# Shaping a minibinder against phosphoglycolate phosphatase

The surface covered by this binder consisted mostly of loops, several rich in glycine, beside a helix bearing charged side chains. It belonged to phosphoglycolate phosphatase from the Nitrospinae/Tectomicrobia group.

Target sequence: MTERVHVLLFDVDGTLLLSGGAGRRALDGAFEELFGVPEAMKGISPNGLTDSIICREMFRTHLKREGTGEECDRLLDRYAGLLGWAVDESEAFTLMPGIPALLEALSIRPDVILGLGTGNIEQGARIKLGRAGLNRYFSFGGFGCDAAERAPLIEVGFRRGENIAEKTHPGAEAVRWVIGDTQYDVEAGRACGARVVAVATGGVGREALSEAKPDYLFADFSEPEGFMSMLDEAGPRPGAPPALPDR

Starting binder, 70 residues in four helices: MEELKKEFLELAEKYYEELIENGDGSGEEYYALDKFIEKLNAEEHYELFQALQEEFPGKEYYEEISSLFY

Backbone model:
């Protein structure tokens, strides 16, 4: 009998929380301080982008040149330095519906391994999650600092989660899941052989998410039993043979 | 909440029109909407984020406007 363990990678912004613009304000502040251009996030849609790609878009849009890797690193270091303050002062900071109850329910399942799959650099993700008291649920992830493109960072996150799974459930089949609020989560998860759970709590409309053809689509996570049923009933990813080691 | 939602949608429409007309959104409309969103409490913020999704889905610049909430 093949035991299964579910490795779940959650996106942050629009899936777990909204920072109330704190991320944007911290990036704006950092870019103004370093490069003299105020409000440089204006004109940039961050959905699906890693922090490093957002940085390059800020240079391209407002300075009309490519930013160097060193310039992006400096920008993100300063961004992280401003983000803690911006998040702490954000009265509009919001958890998505049902997230605390969902994460608590998932955290007590012996067949679930929780991680992050996010375009945020790790420090930024940890600052945002710290405000909401959610860091305790996520011991690992794939982050924007792991790769510039979303599918590669998601793969890094899965490799880390599968390493944990091998230690806690030796011989079990690891089932990959990406949970996110944009079509970019759907695309990246599919490229990594994951089941893709879309949730319509972010900036992309429900119809557009449906058009990306996720494996599952939720309005929100206010009823965590639906998520649990999904995990209990999920079969192998279509087209993939099960990996069936002994227990 | 209904009065706040009406005020918000009027600001969002002005910013959307600025983006369509100018392509960069650098005017007073961007600033006004940004400051409006900054002052929201958590419940108001989420409710207005959802209202935006209902009123502007599929429009050019929708993701830029929605990003002000992130």
């Amino acid at each position: 009998m093949t035991e299964r363990v579910h490795v779940l990678l959650f996106d942050v912004d629009g899936t777990l929380l909204l920072s109330g613009g704190a991320g944007r304000r911290a990036l704006d502040g950092a870019f103004e301080e370093l490069f003299g251009v105020p409000e440089a996030m204006k004109g940039i849609s961050p959905n699906g982008l890693t922090d490093s790609i957002i940085c390059r878009e800020m240079f391209r849009t407002h300075l009309k040149r490519e930013g160097t890797g060193e310039e992006c690193d400096r920008l993100l270091d300063r961004y992280a330095g401003l983000l803690g303050w911006a998040v702490d002062e954000s009265e509009a900071f919001t958890l998505m519906p049902g997230i605390p109850a969902l994460l608590e329910a998932l955290s007590i399942r012996p067949d679930v391994i929780l991680g992050l799959g996010t375009g945020n650099i790790e420090q930024g993700a940890r600052i945002k999650l710290g405000r909401a008291g959610l860091n305790r649920y996520f011991s690992f992830g794939g982050f924007g600092c792991d790769a510039a493109e979303r599918a590669p960072l998601i793969e890094v996150g899965f490799r880390r989660g599968e390493n944990i799974a091998e230690k806690t459930h030796p011989g079990a089949e690891a089932v990959r899941w990406v949970i996110g609020d944009t079509q970019y989560d759907v695309e990246a998860g599919r490229a990594c052989g994951a089941r893709v759970v879309a949730v319509a709590t972010g900036g992309v409309g429900r119809e557009a998410l449906s058009e990306a053809k996720p494996d599952y689509l939720f309005a929100d996570f206010s009823e965590p039993e639906g998520f649990m049923s999904m995990l209990d009933e999920a079969g192998p990813r279509p087209g993939a043979p099960p990996a069936l080691p002994d227990r | 909440m209904e009065e706040l939602k009406k005020e918000f949608l009027e600001l969002a429409e002005k910013y959307y029109e600025e983006l369509i007309e100018n392509g960069d959104g650098s005017g007073e409309e961007y600033y006004a909407l940004d400051k409006f969103i900054e002052k929201l409490n958590a419940e108001e913020h989420y409710e207005l984020f959802q209202a935006l999704q209902e009123e502007f889905p599929g429009k050019e610049y929708y993701e830029e406007i929605s990003s002000l909430f992130y």

All structures and all effects on binding described here were computed estimates rather than measurements. Each design added mutations to the current lead, meaning the best binder so far, and was compared with it.

## The edges of the interface

The first design combined Q50Y and E64Y. Binder Gln50 had no stable contact, and Glu64 grazed target Gly43 and Ser45. In the computational screen, the pair was predicted to leave binding about unchanged, and it was not kept. Tyr64 rested against target Gly43, Ile44 and Ser45, while Tyr50 only brushed the surface, so the added rings brought no evident benefit.

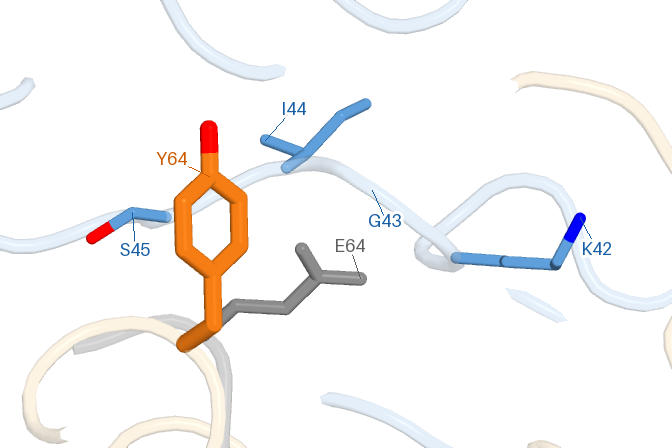
E64Y near target Lys42 to Ser45, with the old side chain gray, the new one orange and target residues blue. These views use one predicted model apiece and draw its polar contacts as dashes; only those that persist from model to model count as bonds in the text.

Next came Y30A, Q53R and E63R. Binder Tyr30 had lain against target Glu39 and Lys42, Gln53 had hydrogen-bonded to the target's Gly202 backbone, and Glu63 had touched target Asn47. Following these mutations, the target was predicted to be bound far worse than by the current lead. No reliable pose emerged, so contacts could not explain the loss.

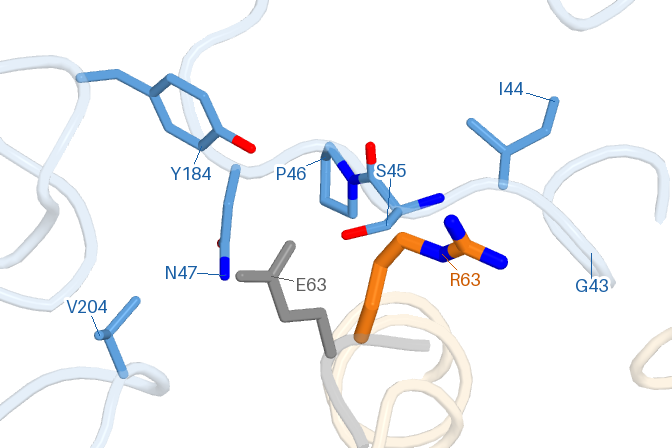
E63R overlaid on the earlier design's pose, near target Asn47, Tyr184 and Val204.

## Helix 3 and the C-terminal end

H45M replaced a helix 3 histidine that sat against target Leu18, Gly20 and Ala92. The mutation boosted predicted affinity, and this design became the current lead. Met45 touched target Leu18, Ala92 and Thr94. A side chain without a rigid ring may have fitted more easily between these loops.

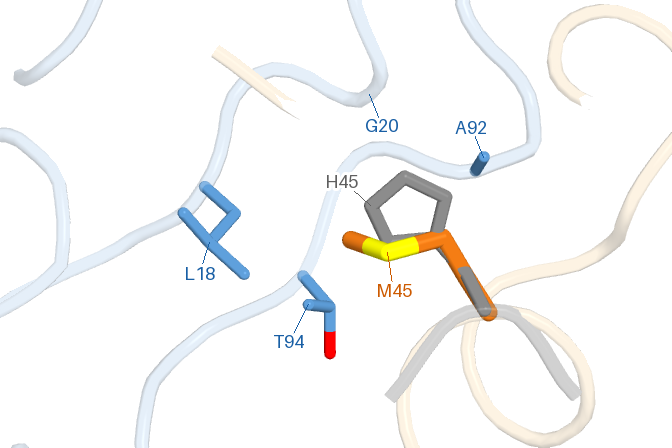
H45M among target Leu18, Gly20, Ala92 and Thr94.

L40N and Y70N were tried together. Binder Leu40 had shared a backbone hydrogen bond with target Ala92, while the terminal Tyr70 contacted target Asp13, Leu18 and Pro46 and bonded to Ser19, Gly23 and Gly203. The thing to know about this pair is that it weakened the modelled interaction. Asn40 kept its bond, but Asn70 lost target Leu18, Pro46 and Gly203. Losing nonpolar bulk at the terminus was a plausible cause, though neither mutation was isolated.

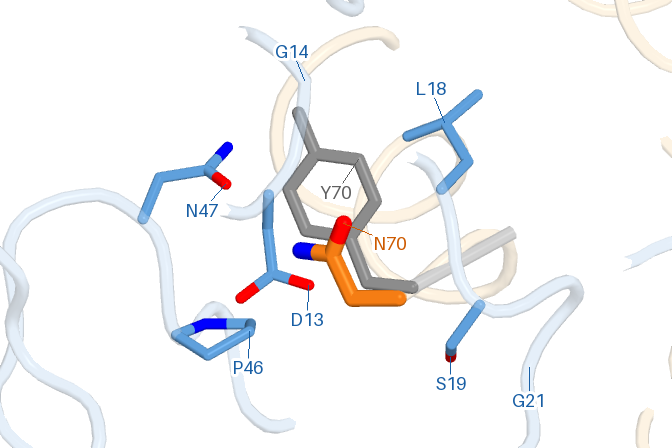
Y70N near target Asp13, Leu18, Ser19 and Pro46.

Q53K and L68F altered a glutamine bonded to the backbone of target Ala200 and Gly202, and a leucine lying against target Arg24. The computed verdict was stabilizing for binding, and both joined the current lead. Lys53 kept those bonds and added contact with target Gly203, while Phe68 stayed against target Arg24 but lost a backbone bond to it. Lysine's long, positively charged side chain may have suited the loop's carbonyls, but either mutation could have produced the gain.

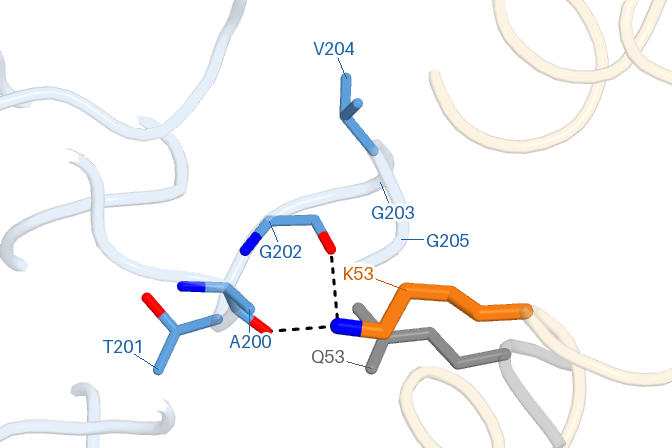
Q53K beside the target loop from Ala200 to Gly205.

E64T, F68Y and F69Q all fell in helix 4, where the old residues contacted target Gly43, Arg24 and Gly20, respectively. With these installed, the design was predicted to be a far inferior binder. Thr64 lost steady contact, whereas Tyr68 bonded to target Gly21 and Arg24, and Gln69 to target Ser19. Elsewhere, binder Tyr30 lost target Asp28. The new hydrogen bonds apparently did not make up for the rearrangement.

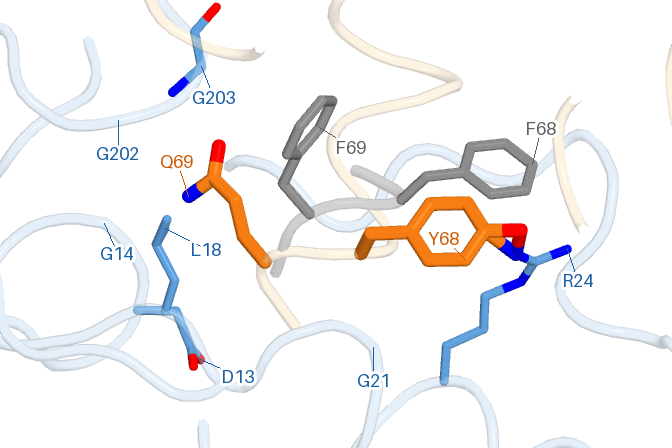
F69Q and F68Y near target Leu18, Gly21 and Arg24.

## Helix 2 and its neighbours

Another design carried Y30H, A42S and F49G. Binder Tyr30 by then touched target Arg24, Asp28, Glu39, Met41 and Lys42. Ala42 met target Glu91 and Thr94, and Phe49 covered target Leu18, Gly202 and Gly203. In the screen, the trio was predicted to weaken binding greatly. The binder could not be placed with confidence, so the removal of two large aromatic side chains remained only a possible explanation.

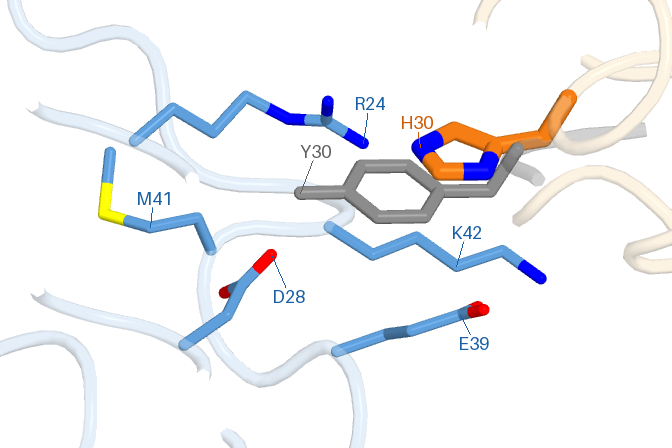
Y30H with target Arg24, Asp28, Glu39, Met41 and Lys42.

E63Q removed the charge from a helix 4 glutamate that hydrogen-bonded to target Gln183 and Tyr184. Following E63Q, the target was expected to be bound about as well as by the current lead, which was retained. Gln63 merely skimmed target Ser45 and Asn47, suggesting that the lost bonds had contributed little.

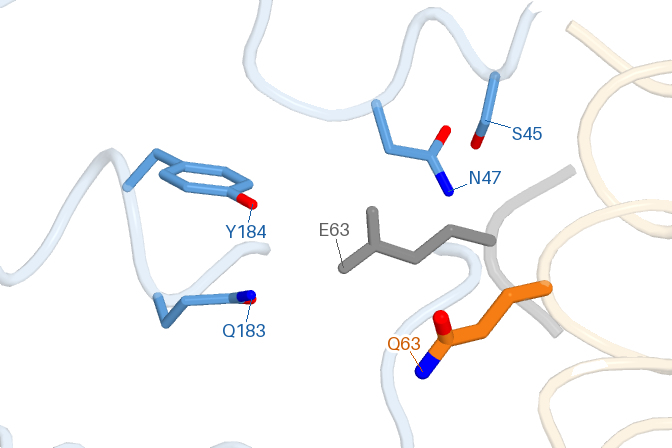
E63Q near target Ser45, Asn47, Gln183 and Tyr184.

E38D shortened a helix 2 side chain that leaned on target Arg25. The mutation compromised predicted affinity. Asp38 formed a salt bridge with that arginine, but binder Tyr30 and Ala42 lost some packing. Aspartate favors helices less than glutamate does, and may have unsettled the neighbouring contacts.

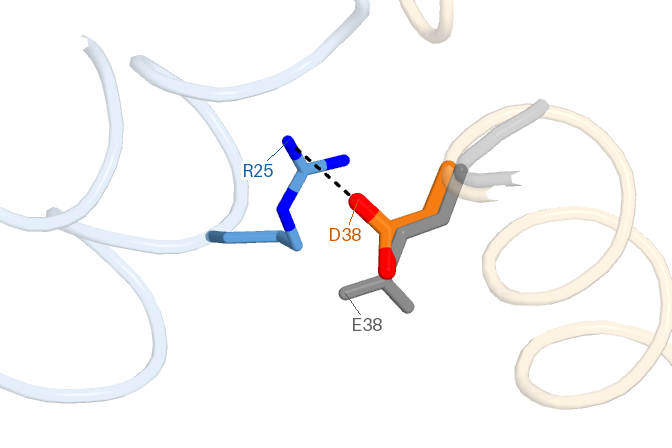
E38D beside target Arg25.

Y30R, I37N and N41P changed the same tyrosine by target Asp28, an isoleucine against target Gly20, and a loop asparagine that grazed target Glu91 and Ala92. The point to note is that they greatly weakened the computed interaction. No dependable pose was available to explain why, and the blame could not be assigned to one mutation.

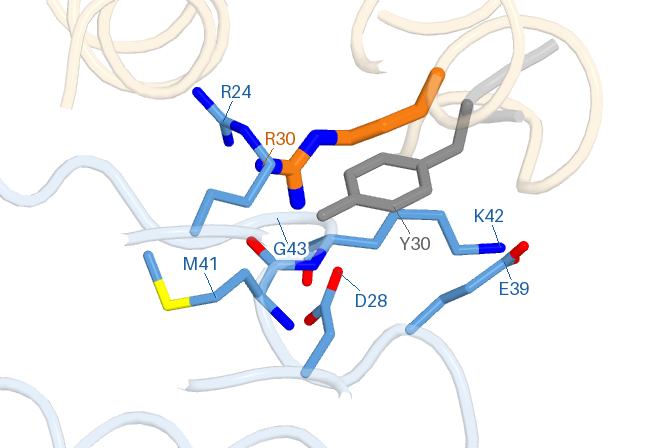
Y30R overlaid on the earlier design's pose, near target Arg24, Asp28, Glu39 and Lys42.

E38P returned to the glutamate resting on target Arg25. The predicted verdict was destabilizing for binding. Pro38 still touched the arginine, but binder Tyr30 lost its hold on target Asp28. Proline, like aspartate, is a poor helix former, so both results suggested that this position helped maintain the shape of helix 2.

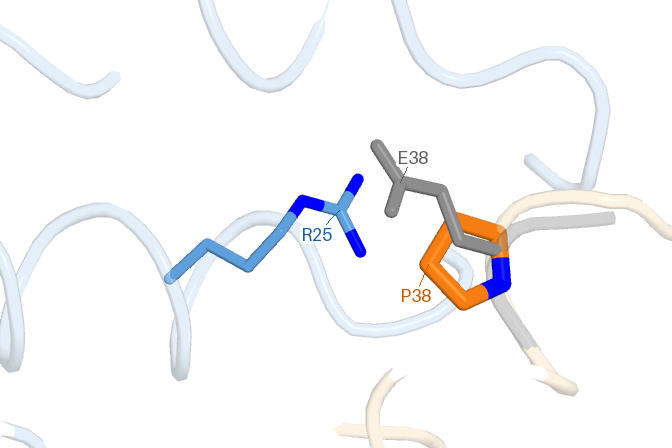
E38P beside target Arg25.

## The target loop around Ala92

M45N replaced the methionine, which by then touched target Leu18 and Ala92. With M45N installed, the design was predicted to be a superior binder and became the current lead. Asn45 stayed against target Ala92 and hydrogen-bonded to its backbone. Like methionine, it lacked histidine's ring, and its small amide probably suited the exposed backbone better still.

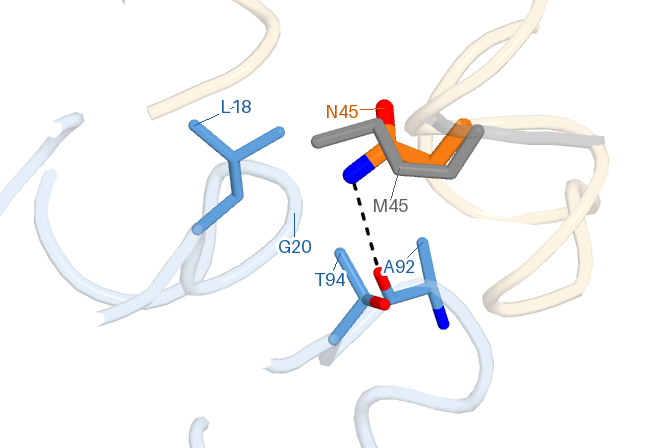
M45N among target Leu18, Gly20, Ala92 and Thr94.

## The patch around target Glu39 and Lys42

D24I, S26T and G27S changed the loop before helix 2. Binder Asp24 and Ser26 had bonded through their backbones to target Lys42, and Gly27 had made only glancing contact. The screen predicted stronger binding, and all three entered the current lead. Ile24 reached target Thr61 and His62, Thr26 lay against target Pro38 and Glu39, and the Ser27 backbone bonded to that glutamate. Binder Glu18 also gained a salt bridge to target Lys42. Together, the mutations probably helped by widening the interface.

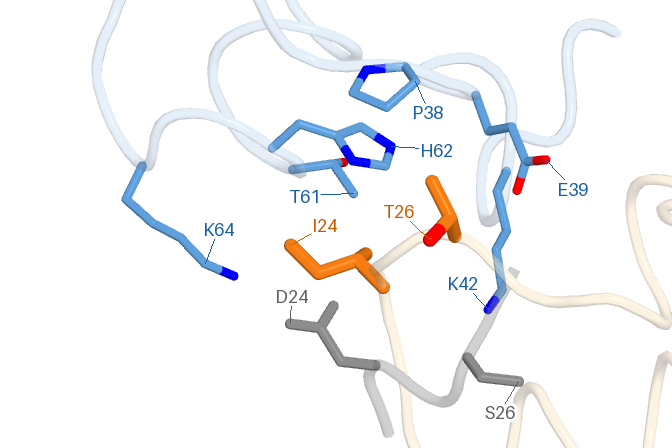
D24I and S26T near target Pro38, Glu39, Lys42, Thr61 and His62.

Y30H was then tried alone, replacing a tyrosine that bonded to target Arg24 and Asp28 and rested on target Glu39 and Lys42. Following Y30H, the target was predicted to be bound worse than by the current lead. His30 kept all of these contacts except the bond to Asp28, presumably because it lacked the reach of tyrosine's hydroxyl.

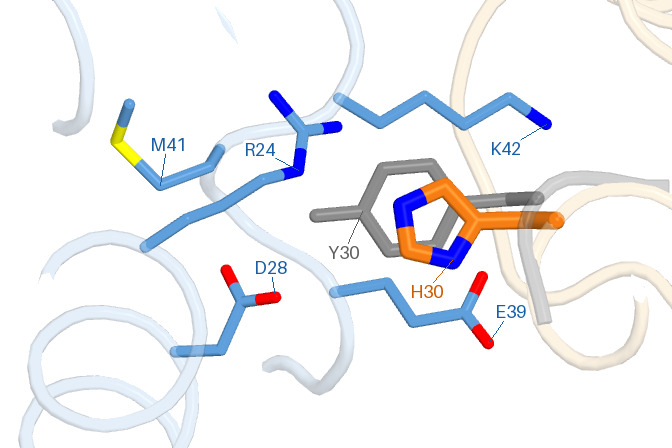
Y30H with target Arg24, Asp28, Glu39, Met41 and Lys42.

Y31K replaced the adjacent tyrosine, which scarcely reached target Glu39. The mutation spared predicted affinity but was not carried forward. Lys31 formed a salt bridge with that glutamate, while binder helix 1 lost contacts with target Lys42, so gains and losses may have cancelled.

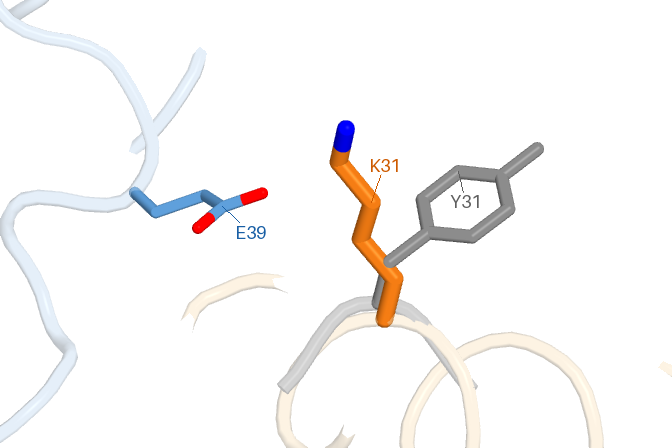
Y31K beside target Glu39.

E18K and E63N changed the glutamate paired with target Lys42 and another that brushed target Asn47 and Tyr184. The thing to know here is that the modelled interaction stayed about the same, and the current lead stood. Lys18 had no stable partner and Asn63 made only faint contact. Binder Ile24 and Ser27 picked up target Lys42, perhaps compensating for the broken salt bridge.

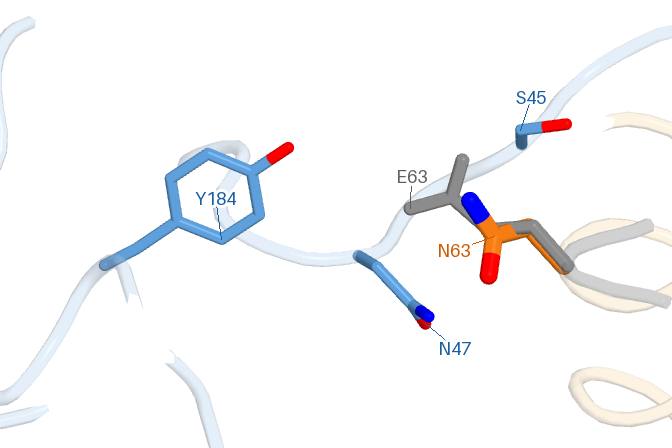
E63N near target Ser45, Asn47 and Tyr184.

## The target loop from Asp13 to Gly20

I37V and Y70I altered two residues facing this loop. Binder Ile37 touched target Gly20, while Tyr70 lay against target Asp13, Gly14 and Leu18 and bonded to Ser19, Gly20, Asp181 and Gly203. The computed verdict was neutral for binding, and neither was kept. Val37 made only light contact, while Ile70 retained target Asp13 and the backbone bonds to target Ser19 and Gly20. Those bonds and a bulky nonpolar side chain may have been enough.

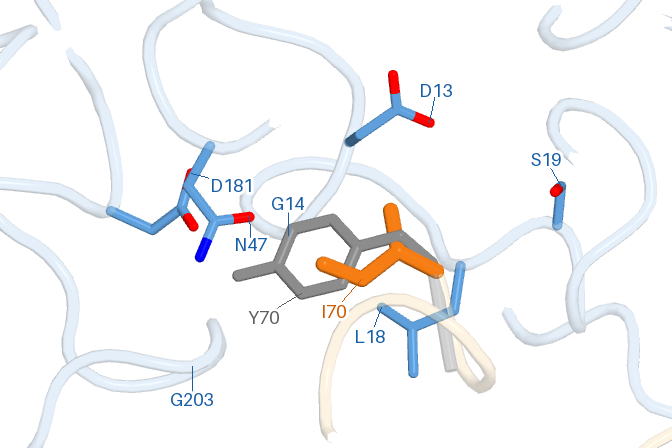
Y70I near target Asp13, Gly14, Leu18, Ser19, Asp181 and Gly203.

## The whole interface

The best design carried D24I, S26T, G27S, H45N (by way of methionine), Q53K and L68F. It was predicted to bind far better than the starting binder, with a confidently modelled interface.

Final sequence: MEELKKEFLELAEKYYEELIENGIGTSEEYYALDKFIEKLNAEENYELFQALKEEFPGKEYYEEISSFFY

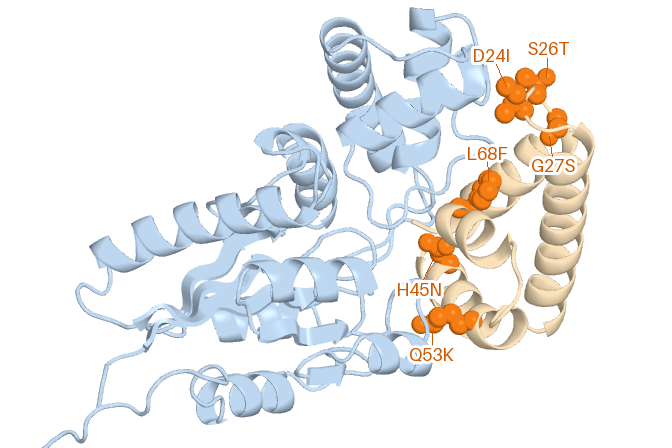
The final complex, with the target pale blue, the binder pale orange and side chains that differ from the start as orange spheres.

The predictions favored a binder that satisfied the target's exposed loop backbone. The clearest case was a small amide at binder position 45, facing target Ala92. Lys53 with Phe68, and the loop bearing Ile24, Thr26 and Ser27, were favored as groups. On helix 2, single mutations supported keeping Tyr30, which reached target Asp28, and the helix-friendly Glu38. Binder Tyr46 and Phe49 supplied aromatic packing, though neither was tested alone, and position 70 appeared to suit a bulky side chain with nonpolar surface.

The predictions disfavored replacing Tyr30, putting poor helix formers at position 38, and making the combined polar substitutions at 64, 68 and 69. Binder positions 18, 31 and 63 tolerated some change, and a new salt bridge was not in itself a sign of better predicted binding.